# Working a VHH paratope against a xylose isomerase-like TIM barrel, mutant by mutant

Trp106 is the residue to look at first: a large aromatic on a helix of the target, beside His67. The target is a xylose isomerase-like TIM barrel domain-containing protein from Burkholderiales. Around that pair, the site offers a polar loop (Arg148 to Asn152), a charged patch (Arg208, Glu237) and a pocket edge formed by Pro14, Gln32 and Tyr63.

Target sequence: MSHKTPWKIGWCGPIDRAADMQAAGLDYIEVQLVPLGLEDDAAFAQAKAQVRELPLPALAMSYLFPHDFRLVGTQVDERRIRSYFDRVVEILALAKARTVVLGSGWTRNVPEGGSRARTEAQFLEALSWCADALKGGGTTLVIEPLNRKESNFINSVTEGVALAKKLSRPEVRGLADFYHMHEEDEPLSTLSRNAGWVRHIHLADTGRLNPGTGDYDYPEFMRQLKASGYDGLLSGECGFQGEPMAAMRHSLAFLRSFDL

The binder is a nanobody, numbered sequentially along the chain shown.

Starting binder: EVQLQASGGGLVQAGGSLRLSCAASRSISDLIPMGWYRQAPGKQRELVASIFDSGIKNYPDSVKGRFAISRDNAENTVYLQMNSLKPEDTAVYYCNTRDHLFDTFWGQGTQVTVSS

Predicted structure:
């Protein structure tokens, strides 16, 4: 019996690396949004033109919010956030992107002296603004958990899925990032326990280098993904061991070796 | 590309203090993390402090409570306040950062020498 991988494999990066990713044999690019400069009118027009001319589908996007954006705390600017995200939605629709990743840990950390309950309430409200903008467009926002060295809010797949469940909007789901799971010692069985709620995967290996260069337990990770029924996107989000194109080719062959 | 300039090293007696500075050639608001490493003769380079844009700071046990990292985004500078210095803190200190493409940038080192 022939066996096919159910997953498309791509890589996170700036939009101008799409041709290199195509040459490496990747199925799609996960476009980084912040470098597009979408608040500037001319940059926004240029970004739309770039998306139209991509040699590789932009099925996912990440690096969502500029570093001076806050979704929680005392400096939340709702009008700016909504205006910016409306432009992001135009880019997502043009690309027919399936997912947009909300990591952006600087936007969501519990403020010093602040309440986790208040932070959660503010975050859920910001997610509702995003969900409203995404309604009917076909793109799912996925909450990326981050390890505790980088962020103090949403540190596990389980926590991100719990927030998505609490929000109860079809436009918002969870994400699993192997690097962050590894750094948190999160059991890989978390993937199958959250079946149906994880809609995007980020990959790395030891030292946050490309898959296949280290000792992450990829056999177990892939077993858990299959057990969960996951059929979505897998993106490299990591540095490279050696030359980038050779590294991407190596990782693609490695990931395909799991009967993908 | 980011250029990092470390300074503030010197000779100090045990129990003394030094403050290191790491000036970046551009805004550090999107450089995550900013960090300090040290390398003693014949040893591997080791992390002594890191700070994320969130304000979250990380220290190994060997310096926790004695060293304090801080960042000043307006000055594009990261600092390392080193208190209660010991002879084993003698090393070349390097600042470092990583951008969102996972490219790593290192400053030139600054020598810290702690006499007994």
């Amino acid at each position: 019996m022939s066996h096919k991988t159910p997953w498309k494999i791509g890589w996170c990066g700036p939009i101008d690396r799409a041709a290199d990713m195509q040459a490496a044999g990747l199925d799609y690019i996960e476009v980084q949004l912040v470098p597009l400069g979408l608040e500037d009118d001319a940059a926004f027009a240029q970004a739309k033109a770039q998306v139209r001319e991509l040699p590789l589908p932009a099925l996912a996007m990440s690096y969502l919010f500029p570093h001076d954006f806050r979704l929680v705390g005392t400096q939340v600017d709702e009008r700016r956030i909504r205006s910016y995200f409306d432009r992001v939605v135009e880019i997502l629709a043009l690309a027919k992107a399936r997912t947009v990743v909300l990591g952006s840990g600087w936007t969501r950390n519990v403020p010093e002296g602040g309440s986790r309950a208040r932070t959660e309430a503010q975050f859920l409200e910001a997610l509702s603004w995003c969900a409203d903008a995404l309604k009917g467009g076909g793109t799912t926002l996925v909450i990326e958990p981050l390890n505790r060295k980088e962020s103090n809010f949403i540190n596990s797949v389980t926590e991100g899925v719990a927030l998505a469940k609490k929000l109860s909007r079809p436009e918002v789901r969870g994400l699993a990032d192997f690097y962050h799971m590894h750094e948190e010692d999160e059991p890989l069985s978390t993937l199958s326990r959250n079946a149906g709620w994880v809609r995007h995967i980020h990959l790395a290996d030891t030292g946050r280098l490309n898959p296949g260069t280290g000792d992450y337990d990829y056999p177990e990770f892939m077993r858990q993904l299959k057990a969960s029924g996951y059929d979505g996107l897998l993106s490299g989000e990591c540095g490279f061991q050696g030359e980038p194109m050779a590294a991407m080719r190596h990782s693609l062959a490695f990931l395909r070796s799991f009967d993908l | 590309e980011v250029q990092l300039q470390a300074s503030g090293g010197g000779l100090v007696q045990a129990g003394g203090s030094l403050r290191l500075s790491c000036a970046a050639s551009r805004s550090i608001s999107d450089l995550i993390p900013m960090g300090w490493y040290r390398q003693a003769p014949g040893k591997q380079r080791e992390l002594v402090a890191s700070i994320f844009d969130s304000g979250i700071k990380n220290y190994p046990d060997s310096v926790k409570g004695r060293f304090a990292i801080s960042r000043d985004n307006a000055e594009n500078t990261v600092y390392l306040q080193m208190n209660s210095l010991k002879p084993e803190d003698t090393a070349v200190y390097y600042c470092n950062t990583r951008d969102h493409l996972f490219d790593t940038f290192w400053g030139q080192g600054t020598q810290v020498t702690v006499s007994s």

In the starting model, CDR1 and CDR2 cover His67, Trp106 and the polar loop, while CDR3 reaches Pro14, Gln32, Tyr63 and the charged patch. Both the structures and the binding verdicts here come from computed models, not from experiments. Each mutant is compared with the running best, which changes only when a mutant beats it.

## 1. Ile32Met and Phe102Lys

Binder Ile32 (CDR1) sits against target His67 and Trp106. Phe102 (CDR3) covers target Arg208, Glu237 and Cys238. One mutation keeps a flexible hydrophobic side chain; the other swaps an aromatic ring for a positive charge.

In this model, the pair appears to leave the binder far worse at binding the target, so the running best stays. The new interface can't be placed reliably. Lysine gives up the ring's packing and brings its charge near Arg208, a likely but unisolated cause.

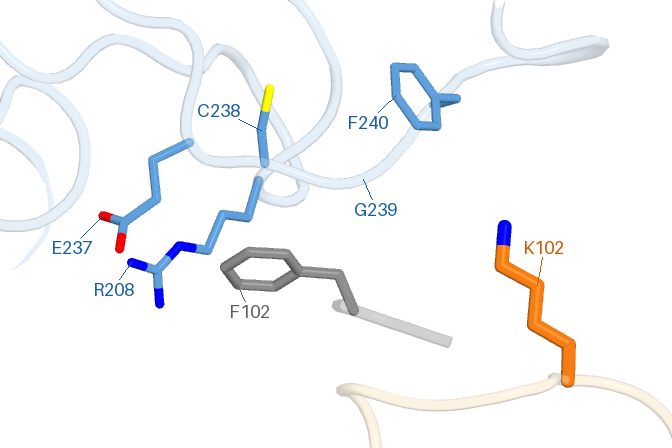
Binder mutation Phe102Lys laid onto the earlier design's pose, near target Arg208, Glu237 and Cys238, with the old side chain gray, the new one orange and target residues blue. Dashes in these pictures mark polar contacts in a single prediction; the description keeps to bonds found in a majority of the models.

## 2. Ile56Leu and His100Asp

Ile56 (CDR2) packs against target Ser151 and Asn152. His100 (CDR3) rests on target Tyr63, and its backbone hydrogen-bonds to Gln32. Leucine is a near match for isoleucine; aspartate replaces a ring with a small negative charge.

Computationally, this mutant binds very unfavorably compared with the running best and is dropped. No trustworthy set of contacts emerges. Losing the ring beside Tyr63 may matter, though the two mutations can't be separated.

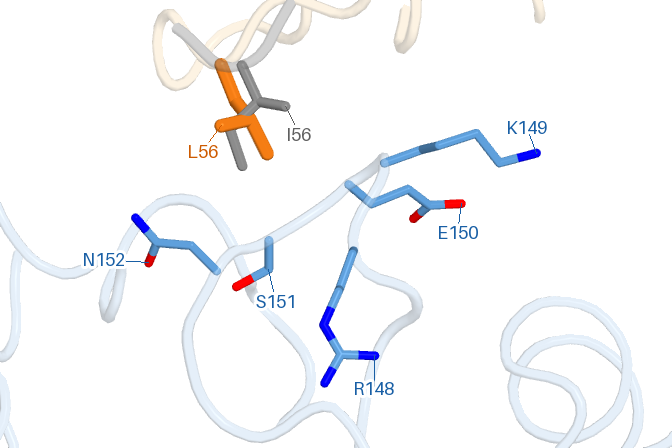
Binder mutation Ile56Leu near target Lys149, Glu150, Ser151 and Asn152.

## 3. Phe52Leu and Leu101Ile

Phe52 (CDR2) lies over target Lys149 and Glu150, and Leu101 (CDR3) packs on Pro14. Both mutations stay hydrophobic: one removes a ring, the other moves the branch in an aliphatic chain.

With these mutations, the binder is predicted to grip the target much worse, and the running best is unchanged. The model doesn't settle on a dependable interface. Phe52Leu leaves less surface to cover the loop, which may contribute.

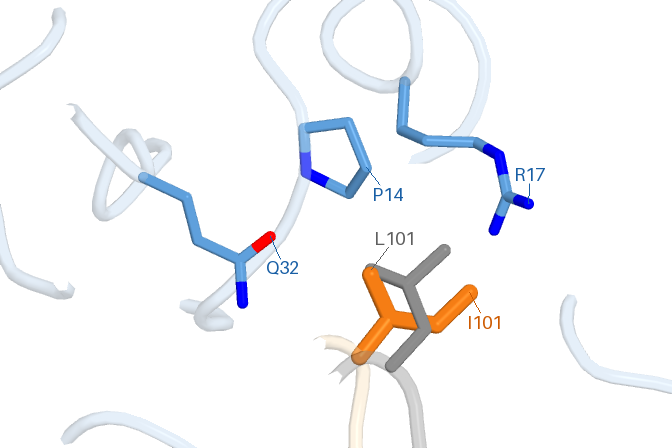
Binder mutation Leu101Ile near target Pro14, Arg17 and Gln32.

## 4. Leu101Ile and Phe102Trp

Leu101Ile returns, now beside Phe102Trp. In the running best, Leu101 still packs on target Pro14 and Phe102 on Arg208, Glu237 and Cys238. Tryptophan keeps the aromatic character but is bulkier.

Variant Leu101Ile plus Phe102Trp: a large loss in predicted affinity, so neither mutation is kept. Ile101 now occupies the Arg208, Glu237 and Cys238 patch, while Trp102 moves among Trp11, Pro14, Met21 and Phe240. Binder Asp53 also loses its hydrogen bond to His67. The larger ring probably doesn't fit where phenylalanine sat.

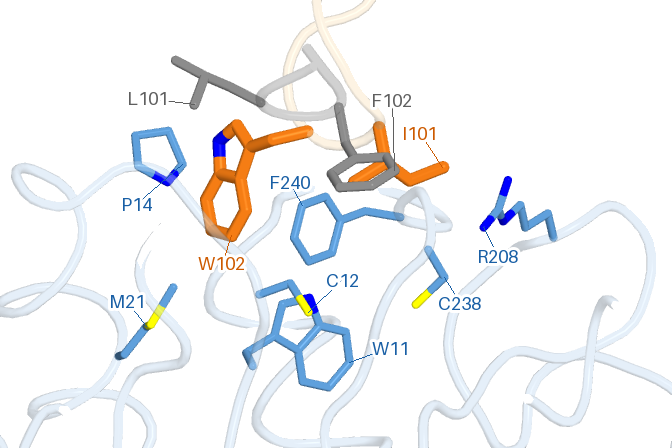
Binder mutations Leu101Ile and Phe102Trp near target Trp11, Pro14, Arg208 and Cys238, with the old binder laid onto the new pose.

## 5. Phe52Leu and Asp53Asn

Phe52 covers target Lys149 and Glu150. Its neighbor Asp53 hydrogen-bonds to His67 and packs on Trp106. Asparagine is about the size of aspartate but carries no charge.

In this model, the double mutation appears to leave the binder far worse at binding the target; the running best stands. Its contacts can't be read with confidence. A smaller residue 52 and a neutral residue 53 could each weaken this edge, and nothing here says which dominates.

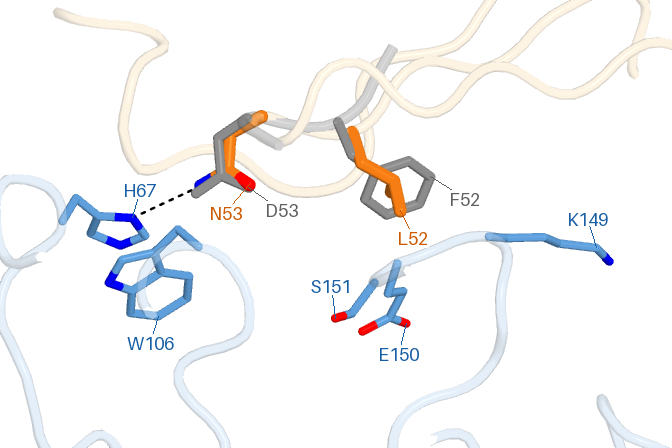
Binder mutations Phe52Leu and Asp53Asn near target His67, Trp106, Lys149 and Glu150.

## 6. His100Ile and Phe102Pro

His100 packs on target Tyr63 with a backbone hydrogen bond to Gln32, and Phe102 covers Arg208, Glu237 and Cys238. Both CDR3 rings go: one to a branched aliphatic, the other to a small, rigid proline.

Computationally, this mutant binds very unfavorably compared with the running best, which is retained. The predicted placement is too uncertain to interpret. The shared loss of aromatic surface is a reasonable suspect.

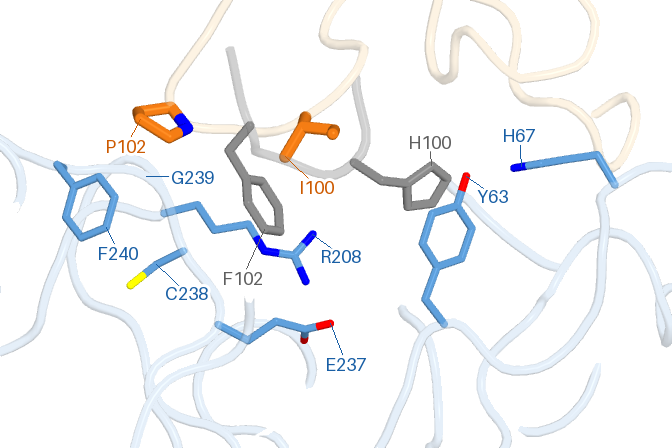
Binder mutations His100Ile and Phe102Pro laid onto the earlier design's pose, near target Tyr63, Arg208, Glu237 and Cys238.

## 7. His100Tyr and Asp103Glu

His100 makes the same contacts with target Tyr63 and Gln32. Asp103, further along CDR3, has no steady target contact. Tyrosine offers a larger ring; glutamate extends the same negative charge by one carbon.

With these mutations, the binder is predicted to grip the target better, and both carry forward. Tyr100 keeps the backbone hydrogen bond to Gln32 and packs on Gln32, Pro35 and Tyr63, while Glu103 only grazes Arg17. The broader ring is the likelier contributor, but the pair was not split.

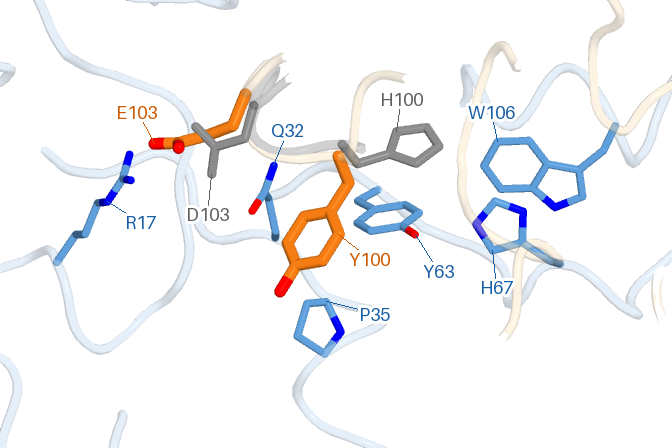
Binder mutations His100Tyr and Asp103Glu near target Arg17, Gln32, Pro35 and Tyr63.

## 8. Ser29Gln and Ile56Arg

Ser29 (CDR1) makes only slight contact with target His67. Ile56 packs on Ser151. The mutations bring in a longer polar side chain and a long positive one.

Variant Ser29Gln plus Ile56Arg: a large loss in predicted affinity, and the running best remains. Gln29 does no more at His67 than serine did, and binder Asp30 loses its packing there. Arg56 gains a hydrogen bond to the backbone of Arg148 and touches Ser151 and Asn152. Added positive charge beside Arg148 and Lys149 may outweigh that gain.

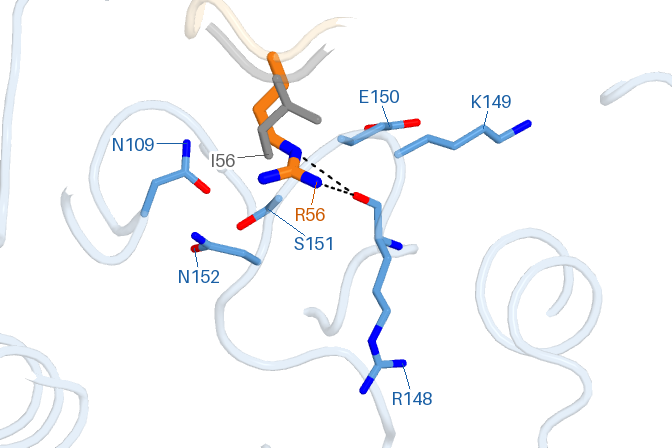
Binder mutation Ile56Arg near target Arg148, Lys149, Ser151 and Asn152.

## 9. Asp53Phe, Ser54Met and Phe102Leu

Asp53 hydrogen-bonds to target His67 and packs on Trp106. Ser54 lightly touches Asn109 and Glu150, and Phe102 covers Arg208, Glu237 and Cys238. All three become hydrophobic or stay so.

In this model, the triple mutation appears to leave the binder worse at binding the target, and it is set aside. The pose shifts. Met54 spreads from Asn109 to Asn152, and Leu102 keeps its patch, but Phe53 makes only weak contacts and Asn58 loses its hydrogen bond to the backbone of Lys149. More greasy contact apparently doesn't repay the lost polar ones.

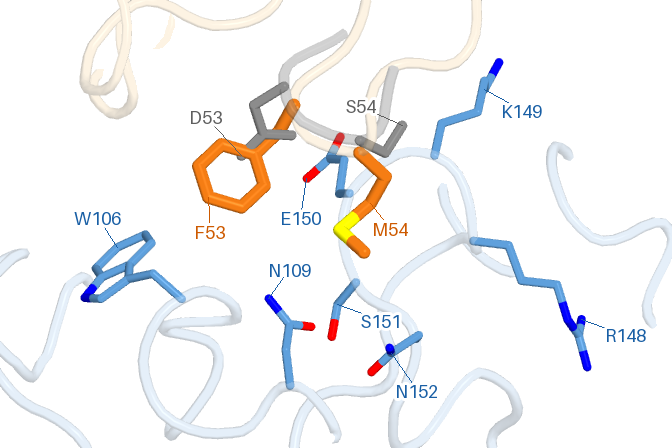
Binder mutations Asp53Phe and Ser54Met near target Trp106, Asn109, Lys149 and Glu150, with the old binder laid onto the new pose.

## 10. Leu101Trp and Phe102Asp

Leu101 packs on target Pro14, with Phe102 next door on Arg208, Glu237 and Cys238. This mutant puts a large ring at 101 and a negative charge at 102.

Computationally, it binds very unfavorably compared with the running best, so nothing changes. The modelled contacts aren't dependable. Aspartate near Glu237 invites repulsion and loses the ring, though Leu101Trp could also be to blame.

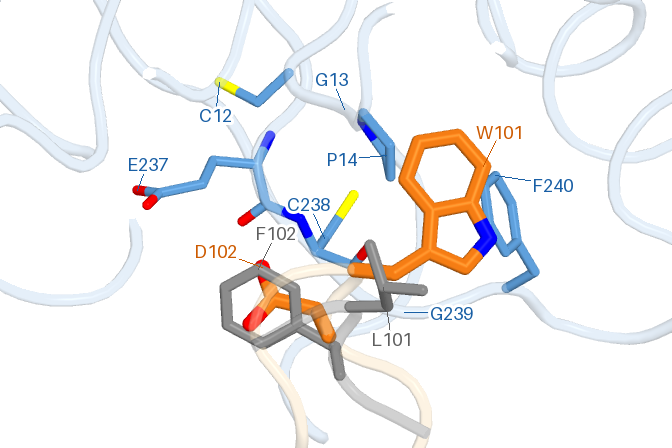
Binder mutations Leu101Trp and Phe102Asp near target Pro14, Glu237, Cys238 and Gly239.

## 11. Ser29Tyr and Leu31Phe

Ser29 grazes target His67, and Leu31, also in CDR1, has no steady target contact. Both mutations add an aromatic ring.

With them, the binder is predicted to grip the target better, and both join the running best. Tyr29 packs on His67 and adds a backbone hydrogen bond to it; Phe31 still has no steady contact. Tyr100 also shifts, leaving Gln32's side and Pro35 to pack on His67. Aromatic packing around His67 plausibly helps, but Leu31Phe was not tested alone.

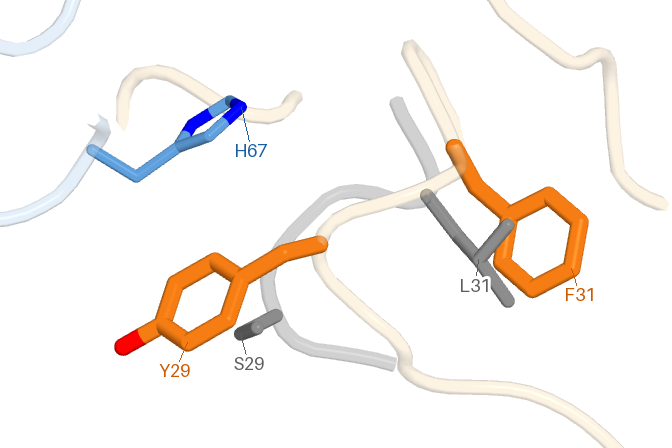
Binder mutations Ser29Tyr and Leu31Phe near target His67.

## 12. Met34Leu and Thr104Asn

Neither Met34 (CDR1) nor Thr104 (CDR3) has a steady contact with the target. One mutation swaps similar hydrophobics; the other swaps small polar residues.

Variant Met34Leu plus Thr104Asn: a large loss in predicted affinity, so the running best holds. The new residues don't touch the target either, and the only noted loss is Ile56's packing on Glu150. The contacts don't explain a drop this large.

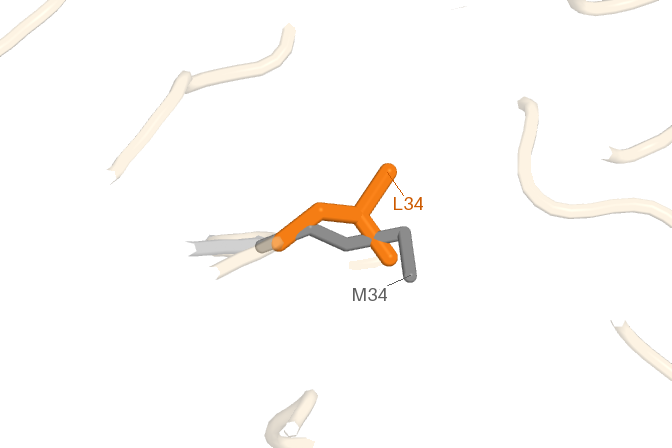
Binder mutation Met34Leu, with no target residue close enough to be drawn.

## 13. Ile28Leu, Ile32Leu and Pro33Val

By this stage Ile32 only brushes target Glu150, and Ile28 and Pro33 have no steady contact. All three CDR1 mutations exchange one hydrophobic residue for another.

In this model, the set appears to leave the binder better at binding the target, and all three are kept. Leu32 lightly touches Glu150 and Arg208; Leu28 and Val33 remain without steady contact. That is too little to explain the gain or assign credit.

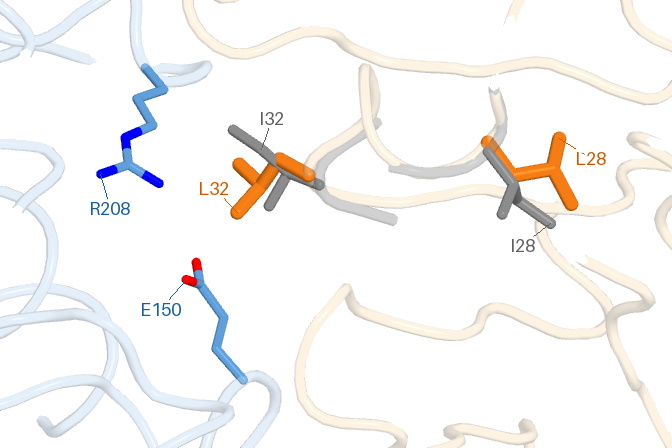
Binder mutations Ile28Leu and Ile32Leu near target Glu150 and Arg208.

## 14. Tyr100Asp and Phe102Arg

Tyr100 packs on target Tyr63 and His67, with its backbone bonded to Gln32. Phe102 covers Arg208, Glu237 and Cys238. Both rings give way to charged side chains.

Computationally, this mutant binds very unfavorably compared with the running best and is not adopted. No reliable interface is predicted. Two aromatic contacts disappear together, the simplest explanation available.

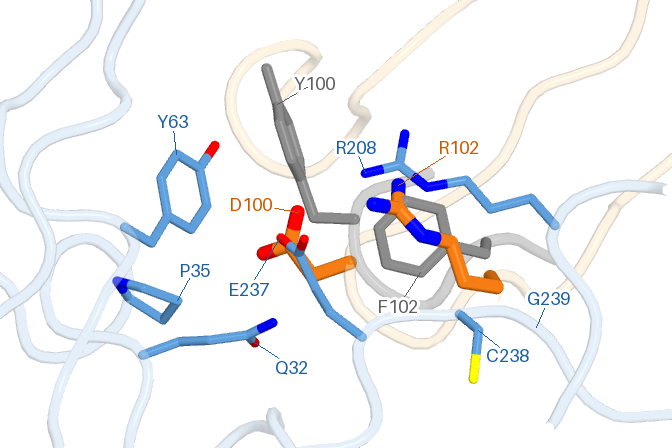
Binder mutations Tyr100Asp and Phe102Arg near target Gln32, Tyr63, Arg208 and Glu237.

## The final design

The overall best is the mutant from section 13, carrying the mutations from sections 7, 11 and 13. It is predicted to bind far better than the starting design.

Final binder: EVQLQASGGGLVQAGGSLRLSCAASRSLYDFLVMGWYRQAPGKQRELVASIFDSGIKNYPDSVKGRFAISRDNAENTVYLQMNSLKPEDTAVYYCNTRDYLFETFWGQGTQVTVSS

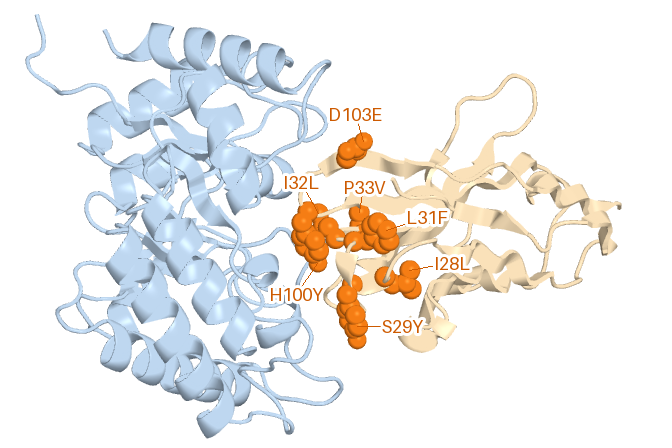
The whole final complex, with the target pale blue, the binder pale orange and the side chains that differ from the start shown as orange spheres.

## What this target wants from a binder

The predictions favor aromatic residues at binder positions 29 and 100, around target His67 and Tyr63. At 100, tyrosine arrived with a gain, while aspartate and isoleucine came with large losses, always alongside other mutations.

Position 102 favors phenylalanine over Arg208, Glu237 and Cys238. Lysine, arginine, aspartate, proline, tryptophan and leucine all appeared in weaker mutants, though never alone. Leu101 on Pro14 is also best left in place, with the same caveat.

In CDR2, the predictions favor keeping Phe52 over Lys149 and Glu150, Asp53 by Trp106, and Ser54 and Asn58 for their hydrogen bonds to the loop backbone. A medium hydrophobic suits 56; arginine there coincided with a large loss.

Avoid stripping rings from CDR3 or trading CDR2's polar contacts for bulk. Be careful, too, with residues that never touch the target: Met34 and Thr104 changed together at a high predicted cost, for reasons the contacts don't show.